Biochemist: The target is a cold shock family protein from Pseudomonadota: MTLGQSASHDYESPLRAAERQGRMAMPNGTVKWFNTTKGYGFIAPEGGGKDVFVHISAVEQAGLTGLSDDQKVTFDLIEGRDGRQMAGNLKPE

The starting binder is a nanobody: QVQLVESGGALVQPGGSLRLSCAASGFIENIIFVRWYRQAPGKEREWVAGMFVYDGEKSYEDSVKGRFTISRDDARNTVYLQMNSLKPEDTAVYYCNVETRGGYWGQGTQVTVSS

Predicted structure:
């Protein structure tokens, strides 16, 4: 995901992160909330567990402009640059 | 156009301390993360510390854990990195990063740890 600009070169896109985890099963989840103005939200994984952070860049990479409350999605768990797990390779169900 | 400017970099002896500052020239809305990165000569830029603004959770790269502290002063629109027990391997240009829907980078401040 380096956008060719310094603002995003150390912020790896969800697509690059998903390559590292492409063999993992894609978890299912339900969007708890997403705020396009703030640029992020959270997904509740199916079967429980900690809510998963999702950045708007991952949503845009999926061809979407945002996510709706209670929307069902599939996603990969990826590790961000700071060790935080987050959603990538999003697909609406 | 908002700019980030780092300051506080200096030459310091091993074991010393420095406090880096990162000031924004204007208001930045909807900040998600604030982070520090560093880049030593001939090496890739690497993440050092970060803070998730939503809940204030801080995180650190293993080699700096316990020595460095990230903090933020919302009133002054400034991010800090307190660096203690500095080592020669901490020598690098330090960059701040403010992530919103996009992101902002500073131009860097040089930290040199040498006898």
């Amino acid at each position: 995901m380096t956008l060719g600009q310094s603002a995003s070169h150390d912020y790896e896109s969800p697509l690059r992160a998903a390559e590292r985890q492409g063999r993992m099963a894609m978890p299912n989840g339900t969007v708890k909330w997403f705020n396009t103005t703030k640029g992020y939200g959270f997904i509740a994984p199916e079967g429980g567990g900690k809510d998963v952070f999702v950045h708007i860049s991952a949503v845009e990479q999926a061809g979407l402009t945002g996510l709706s409350d209670d929307q069902k999605v599939t996603f990969d768990l990826i590790e961000g640059r700071d060790g935080r797990q987050m959603a990538g390779n999003l697909k609406p169900e | 156009q908002v700019q980030l400017v780092e300051s506080g970099g200096a030459l310091v002896q091993p074991g010393g301390s420095l406090r880096l500052s990162c000031a924004a020239s204007g208001f930045i809305e909807n900040i998600i993360f604030v982070r520090w990165y560093r880049q030593a000569p001939g090496k890739e830029r690497e993440w050092v510390a970060g803070m998730f603004v939503y809940d204030g959770e801080k995180s650190y790269e293993d080699s700096v854990k316990g020595r460095f502290t990230i903090s933020r002063d919302d009133a002054r629109n400034t991010v800090y990195l307190q660096m203690n027990s500095l080592k020669p391997e901490d020598t690098a240009v330090y960059y701040c990063n403010v992530e919103t829907r996009g992101g902002y980078w500073g131009q860097g401040t040089q930290v040199t740890v040498s006898s």

How does it sit?

Structural biologist: Every structure and binding effect here is predicted, not measured. With each chain numbered sequentially, the binder's CDR1 and CDR2 loops cover an aromatic patch including target Tyr40, Phe42 and Phe53, while CDR3 reaches target Thr36, His55 and Ile56. Binder Arg35, Glu57 and Arg101 form salt bridges with target Asp82, Arg84 and Glu60, respectively.

Biochemist: With that as the baseline, what does mutating the binder's Gly103 to Asp do?

Structural biologist: Gly103, in CDR3, has no stable target contact. The mutant ranks better and becomes the baseline. Asp103 only grazes target Ser6 and Arg81, though its negative charge may suit that arginine.

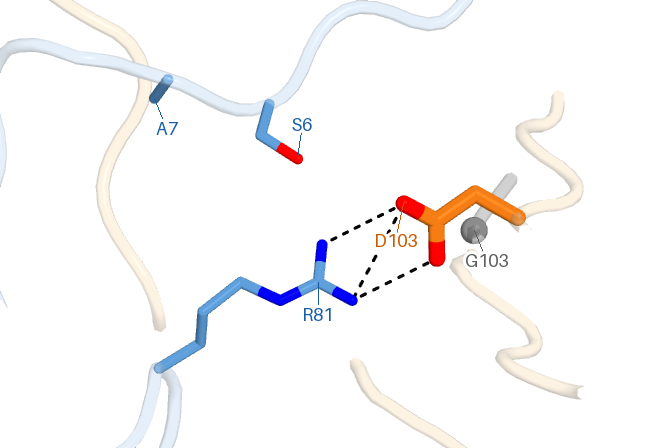
Gly103 to Asp near target Ser6 and Arg81, with the old residue gray, the new orange and the target blue. In every panel, a dashed line is a polar contact in that particular model; the text goes by what most predictions agree on, which may be fewer bonds.

Biochemist: What about Asn30 to Gly, Ile32 to Leu and Thr100 to Phe?

Structural biologist: In CDR1, Asn30 rests on target Lys38, and Ile32 on target Tyr40 and Phe53. In CDR3, Thr100's backbone hydrogen-bonds to target His55. The result is a large predicted loss. The pose shifts and Leu32 adds contact with His55, but Gly30 scarcely reaches Lys38 and the hydrogen bond disappears, probably loosening both loops.

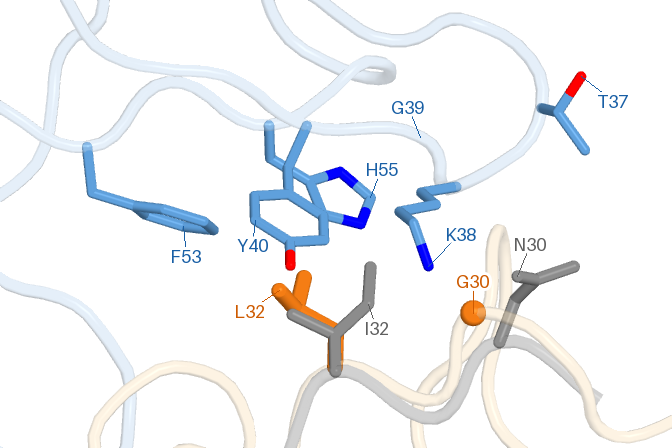
Ile32 to Leu and Asn30 to Gly near target Lys38, Tyr40 and Phe53.

Biochemist: And Phe33 to Tyr?

Structural biologist: This CDR1 ring lies against target Phe53 and Arg84. The mutation is computed to be unfavorable. Tyr33 keeps Phe53 but trades Arg84 for target Asp82, so the hydroxyl may fit awkwardly in these surroundings.

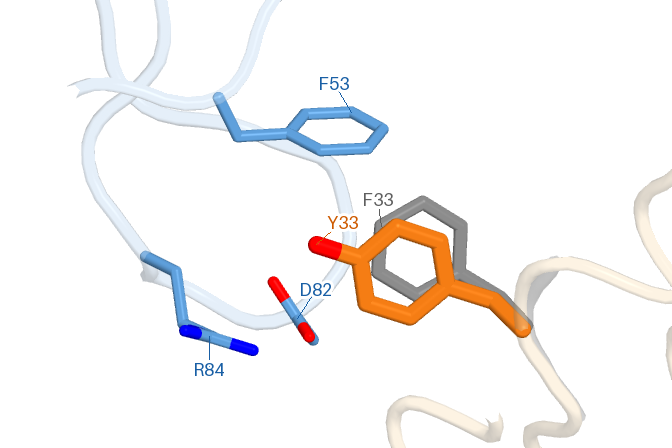
Phe33 to Tyr beside target Phe53, Asp82 and Arg84.

Biochemist: Suppose Phe33 to Tyr comes with Arg35 to Lys and Asp103 to Glu?

Structural biologist: Phe33 sits as before, and Asp103 skims target Ser6 and Arg81. Arg35, in CDR1, pairs with target Asp82 but lies near the positive target Arg81. This is a predicted gain, and all three mutations carry forward.

In a shifted pose, Tyr33 leans on target Arg84, and Glu103 brushes target Ser13. Lys35 retains the Asp82 bridge, with Arg84 now its like-charged neighbor. Binder Glu99 gains a salt bridge to Arg84 and contact with target His55, while CDR2 loses some packing. Better charge pairing may explain it, but no mutation can be credited separately.

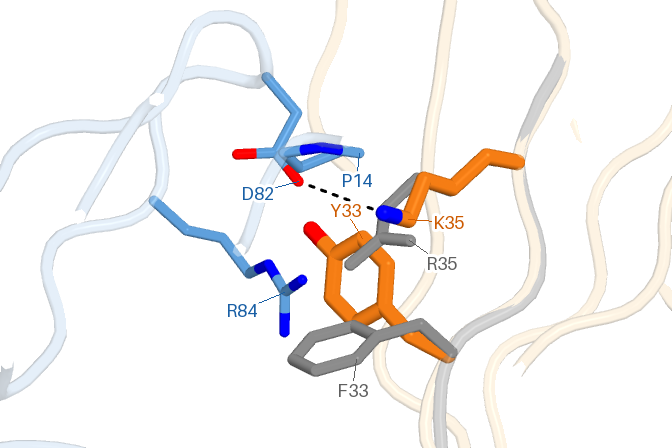
Arg35 to Lys and Phe33 to Tyr near target Asp82 and Arg84, with the old binder superimposed on the new pose.

Biochemist: How do Phe52 to Arg, Ser59 to Gly and Tyr104 to Met fare?

Structural biologist: In CDR2, Phe52 contacts target Tyr40 and Phe42, and Ser59 grazes target Asp82. Tyr104, in CDR3, has no consistent target partner. The mutant ranks far worse and cannot be placed reliably. Putting a charge where a ring met other rings is one plausible cause.

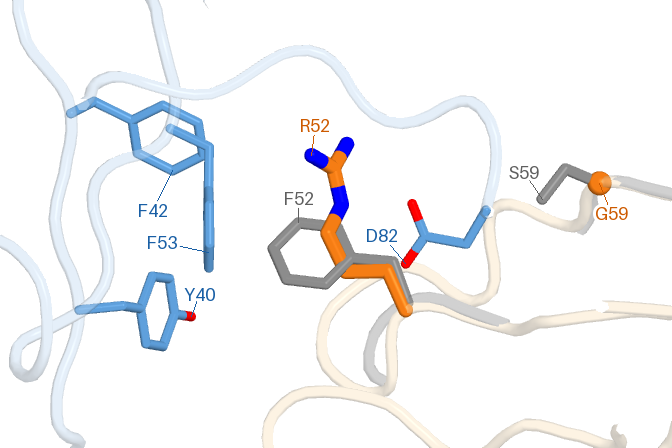
Phe52 to Arg and Ser59 to Gly, overlaid on the earlier pose near target Tyr40, Phe42 and Asp82.

Biochemist: And Phe52 to Trp, Arg101 to Lys and Tyr104 to Gly?

Structural biologist: Phe52 and Tyr104 start as just described. Arg101, in CDR3, hydrogen-bonds to the target's Thr36 backbone, rests on its Ile56 and pairs with its Glu60. The combination is expected to reduce affinity sharply. No dependable pose emerges. Tryptophan might crowd the patch, or glycine might slacken CDR3.

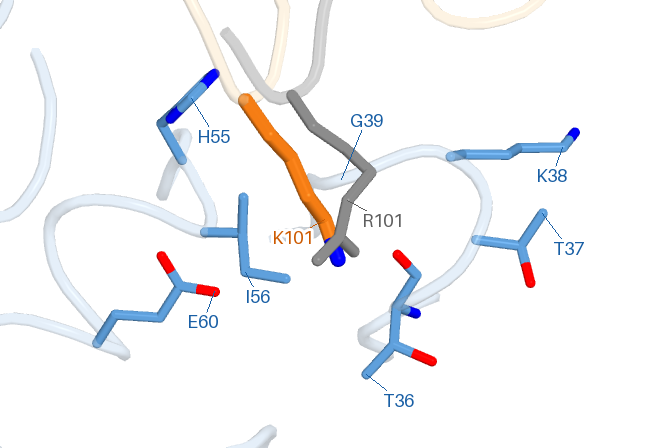
Arg101 to Lys, overlaid on the earlier pose near target Thr36, Ile56 and Glu60.

Biochemist: What of Phe52 to Tyr, Glu99 to Asp and Gly102 to Leu?

Structural biologist: Phe52 covers the aromatic patch. In CDR3, Glu99 engages target His55 and Arg84, while Gly102 makes no lasting contact. This set is computed to be strongly unfavorable, and its placement is uncertain. The shorter aspartate may fail to reach Arg84, though the other mutations could matter equally.

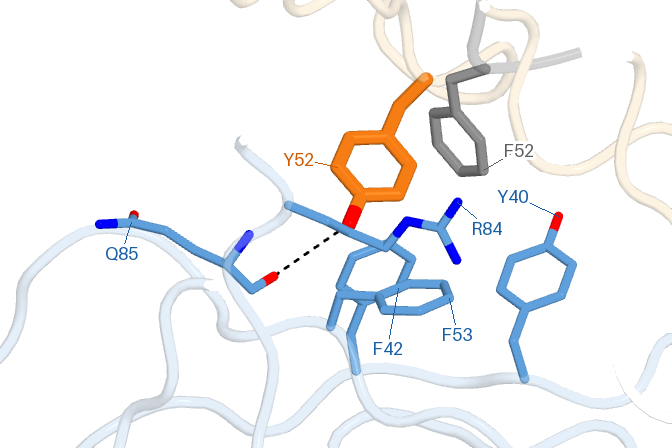
Phe52 to Tyr among target Tyr40, Phe42 and Phe53.

Biochemist: What does Arg101 to Gln do alone?

Structural biologist: Arg101 spans target Thr36, Ile56 and Glu60. Glutamine is expected to hurt badly. The binder has no clear pose, suggesting that this site needs a long, positive side chain.

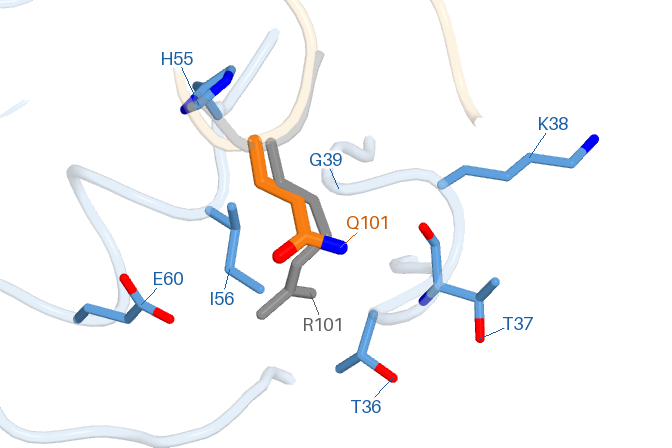
Arg101 to Gln, overlaid on the earlier pose near target Thr36, Ile56 and Glu60.

Biochemist: And Tyr33 to Asp, Phe52 to Tyr and Thr100 to Val?

Structural biologist: Tyr33 meets target Arg84, Phe52 the aromatic patch, and Thr100's backbone target His55. The predicted loss is large. Without a trustworthy pose, I can only suggest that removing the ring at 33 or burying a hydroxyl at 52 is costly.

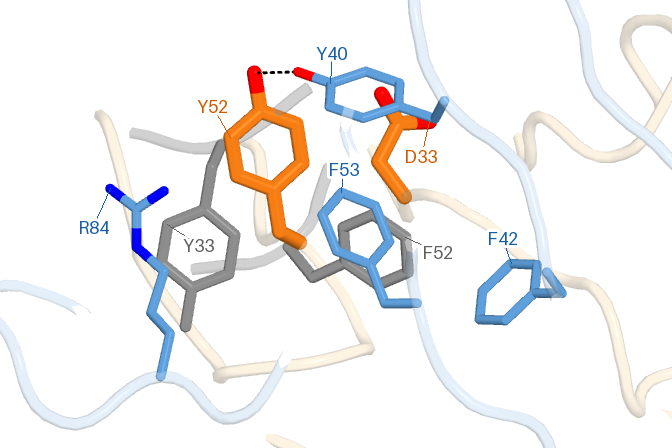
Phe52 to Tyr and Tyr33 to Asp near target Tyr40, Phe42 and Arg84.

Biochemist: How about Tyr104 to Ser?

Structural biologist: Tyr104 has no persistent contact with the target. The mutant ranks far worse. Ser104 has none either, but the pose shifts. Binder Tyr33 and Trp47 gain hydrogen bonds to the target's Asp82 backbone, while Phe52 leaves target Tyr40, and Glu99 and Thr100 lose their hold on target His55. The tyrosine may support the binder's own loop shape.

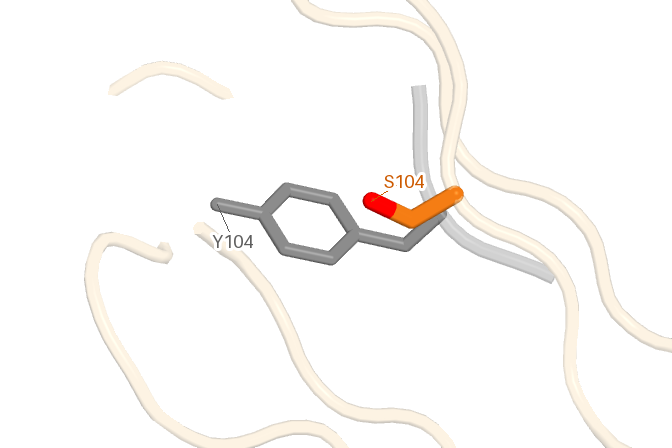
Tyr104 to Ser, with the old binder superimposed on the new pose and no target residue close enough to draw.

Biochemist: What happens with Ile32 to Ser, Glu99 to Asp and Arg101 to Asn?

Structural biologist: Ile32 touches target Tyr40 and Phe53, while Glu99 and Arg101 bridge to target Arg84 and Glu60. These mutations are expected to reduce affinity greatly, and the pose is unresolved. All three side chains shrink, so lost reach is a reasonable guess.

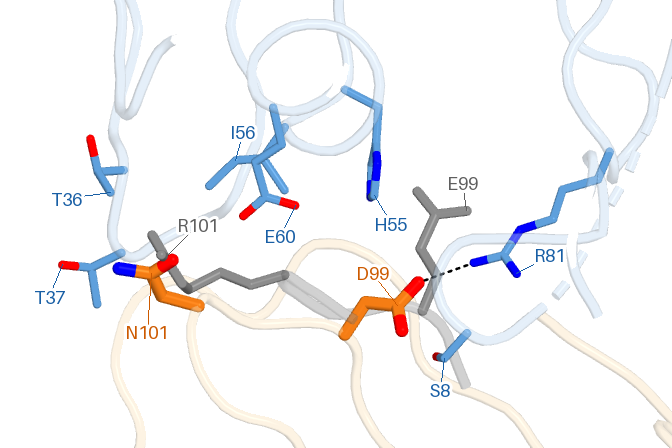
Arg101 to Asn and Glu99 to Asp near target Thr36, His55 and Glu60.

Biochemist: And Phe52 to Leu?

Structural biologist: The ring lies against target Tyr40 and Phe42. Leucine is computed to be highly unfavorable. The binder shifts, and Leu52 meets target Phe53 instead. Hydrophobicity alone apparently cannot replace a flat aromatic face.

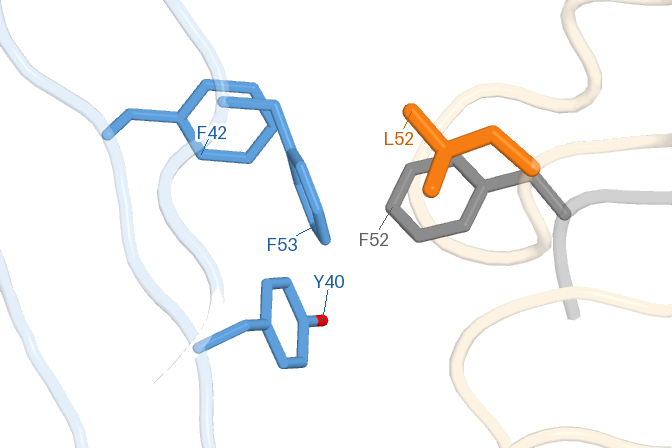
Phe52 to Leu beside target Tyr40, Phe42 and Phe53.

Biochemist: What about Glu103 to Leu?

Structural biologist: Glu103 just brushes target Ser13. The mutant ranks worse. The pose moves, and Leu103 finds no stable partner. This peripheral position may prefer a polar, acidic group, though the contacts explain little.

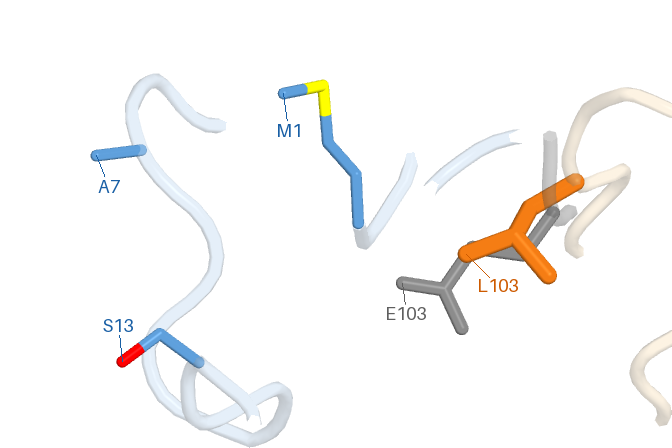
Glu103 to Leu near target Met1, Ala7 and Ser13.

Biochemist: And Tyr33 to Phe, Arg101 to Tyr and Glu103 to Pro?

Structural biologist: Tyr33 contacts target Arg84, Arg101 spans target Thr36, Ile56 and Glu60, and Glu103 skims target Ser13. This is a heavy predicted loss, with no reliable placement. Tyrosine removes the charge at 101, and proline could distort CDR3.

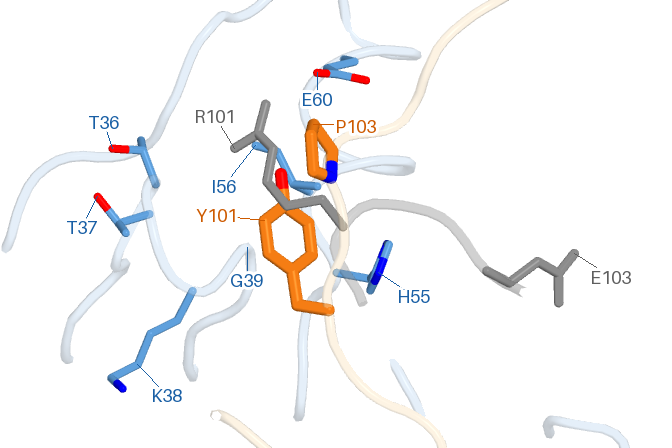
Arg101 to Tyr and Glu103 to Pro, with target Thr36, Ile56 and Glu60.

Biochemist: How do Val34 to Ile, Tyr54 to Ser and Arg101 to Lys fare?

Structural biologist: Val34, in CDR1, has no regular target contact, Tyr54, in CDR2, now only grazes target Tyr40, and Arg101 sits as before. The mutant is expected to enhance affinity and becomes the baseline.

The pose shifts, with Ile34 still off the target and Ser54 still grazing Tyr40. Lys101 gives up target Glu60, keeps Thr36 and Ile56, and adds target Thr37 and Gly39. Its slimmer tip may fit that loop more closely, but the other mutations could contribute indirectly. The earlier loss involving Lys101 may therefore reflect its companion mutations.

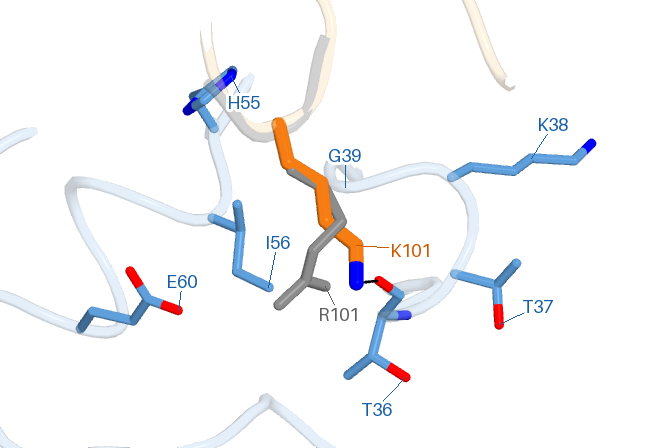
Arg101 to Lys among target Thr36, Thr37, Gly39, Ile56 and Glu60.

Biochemist: What does Tyr33 to Glu do?

Structural biologist: Tyr33 rests against target Arg84. The mutation is expected to hurt. The binder adopts a different pose, where Glu33 holds no steady contact. A ring seems to serve this spot better than an opposite charge.

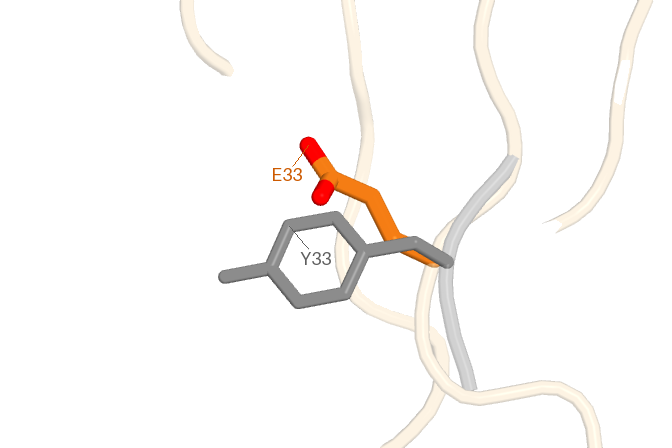
Tyr33 to Glu, with the old binder superimposed on the new pose and no target residue close enough to draw.

Biochemist: And Ile32 to Leu by itself?

Structural biologist: Ile32 nestles against target Gly39, Tyr40 and Phe53. Leucine ranks far worse, with no convincing pose. The two are the same size, so isoleucine's branching near the backbone probably matters.

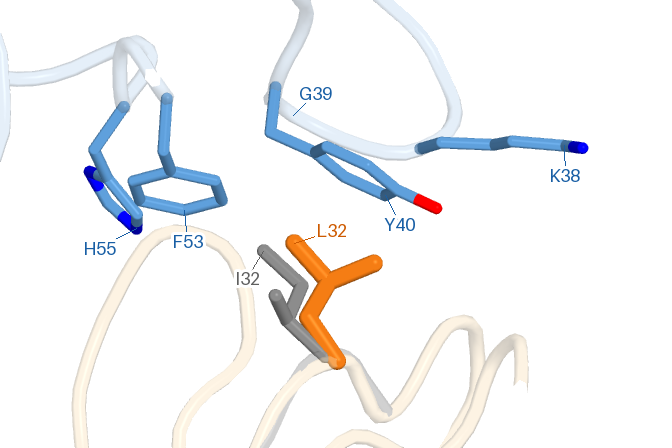
Ile32 to Leu, overlaid on the earlier pose near target Gly39, Tyr40 and Phe53.

Biochemist: What about Tyr33 to Phe, Glu99 to Gln and Lys101 to Arg?

Structural biologist: Tyr33 and Glu99 both engage target Arg84, with Glu99 also near target His55 and the like-charged Asp82. Lys101 lies along the target's Thr36 loop. The set is computed to be very unfavorable. Phe33 adds target Phe53 and Arg101 regains target Glu60, but Gln99 loses the Arg84 bridge. Position 101 also leaves target Thr37 and Gly39, and binder Asn30 loses its hydrogen bond to Thr37's backbone. Those losses presumably outweigh the additions.

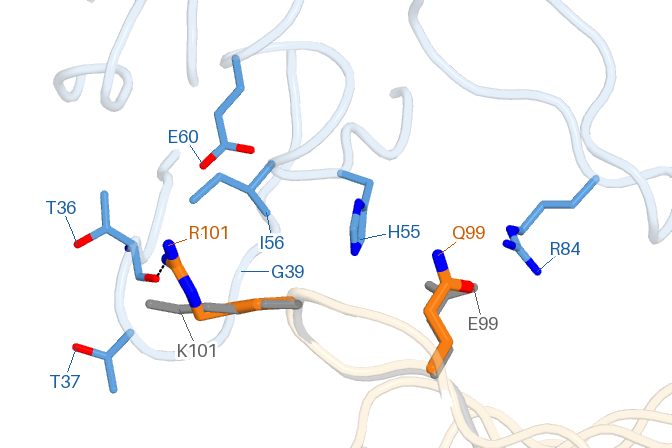
Lys101 to Arg and Glu99 to Gln near target His55, Glu60 and Arg84.

Biochemist: And Asn30 to Gly, Ile32 to Val and Glu99 to Tyr?

Structural biologist: Asn30 contacts target Thr37 and Lys38, Ile32 the aromatic patch, and Glu99 target His55 and Arg84. The predicted loss is again large, and the pose is undetermined. Trimming CDR1 and removing the charge at 99 could both contribute.

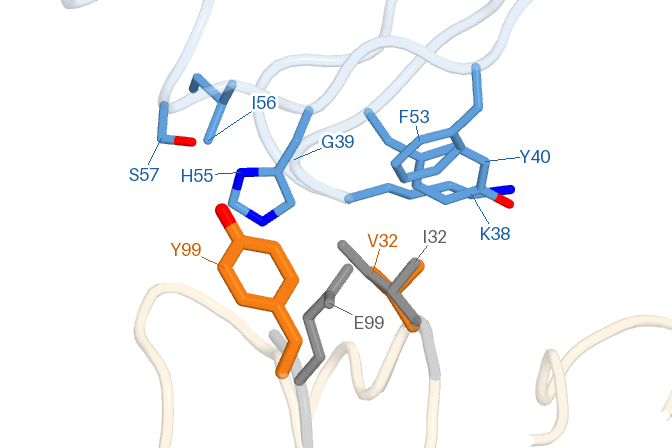
Glu99 to Tyr and Ile32 to Val, overlaid on the earlier pose near target Tyr40, Phe53 and His55.

Biochemist: Which design comes out best overall?

Structural biologist: The current baseline, which ranks far better than the start: QVQLVESGGALVQPGGSLRLSCAASGFIENIIYIKWYRQAPGKEREWVAGMFVSDGEKSYEDSVKGRFTISRDDARNTVYLQMNSLKPEDTAVYYCNVETKGEYWGQGTQVTVSS

It carries Tyr33, Ile34, Lys35, Ser54, Lys101 and Glu103, and its interface is predicted with confidence.

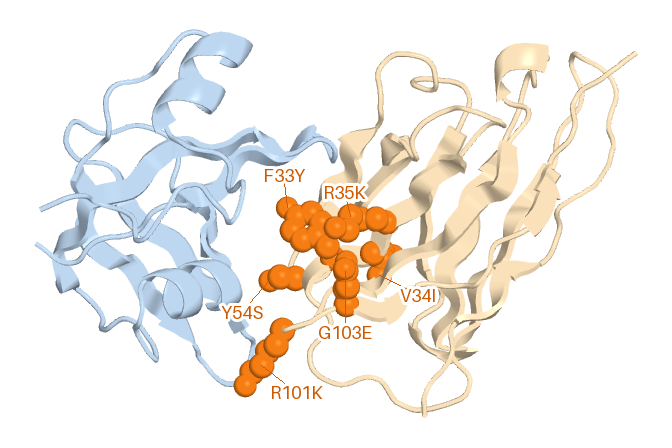
The final complex, with the target pale blue, the binder pale orange and side chains that differ from the start as orange spheres.

Biochemist: So what does this target want from a binder?

Structural biologist: The predictions favor closely fitted nonpolar side chains on its aromatic patch: Ile32 against target Tyr40 and Phe53, and Phe52 against target Tyr40 and Phe42. Nearby, they favor Lys35 pairing with target Asp82, which framework Trp47 also touches, and Glu99 pairing with target Arg84. A ring at 33 suits that arginine, though tyrosine comes out ahead only alongside other mutations.

Position 101 appears to need a long, positive side chain reaching the target's Thr36 backbone and Ile56, while the bridge to target Glu60 seems dispensable. Asn30 and Thr100's backbone supply hydrogen bonds, and an acidic residue is favored at 103.

The predictions argue against leucine at 32 or 52, an acid at 33, and neutral residues at 101 or, less certainly, 99. They also favor keeping Tyr104, which seems to matter without any steady contact with the target.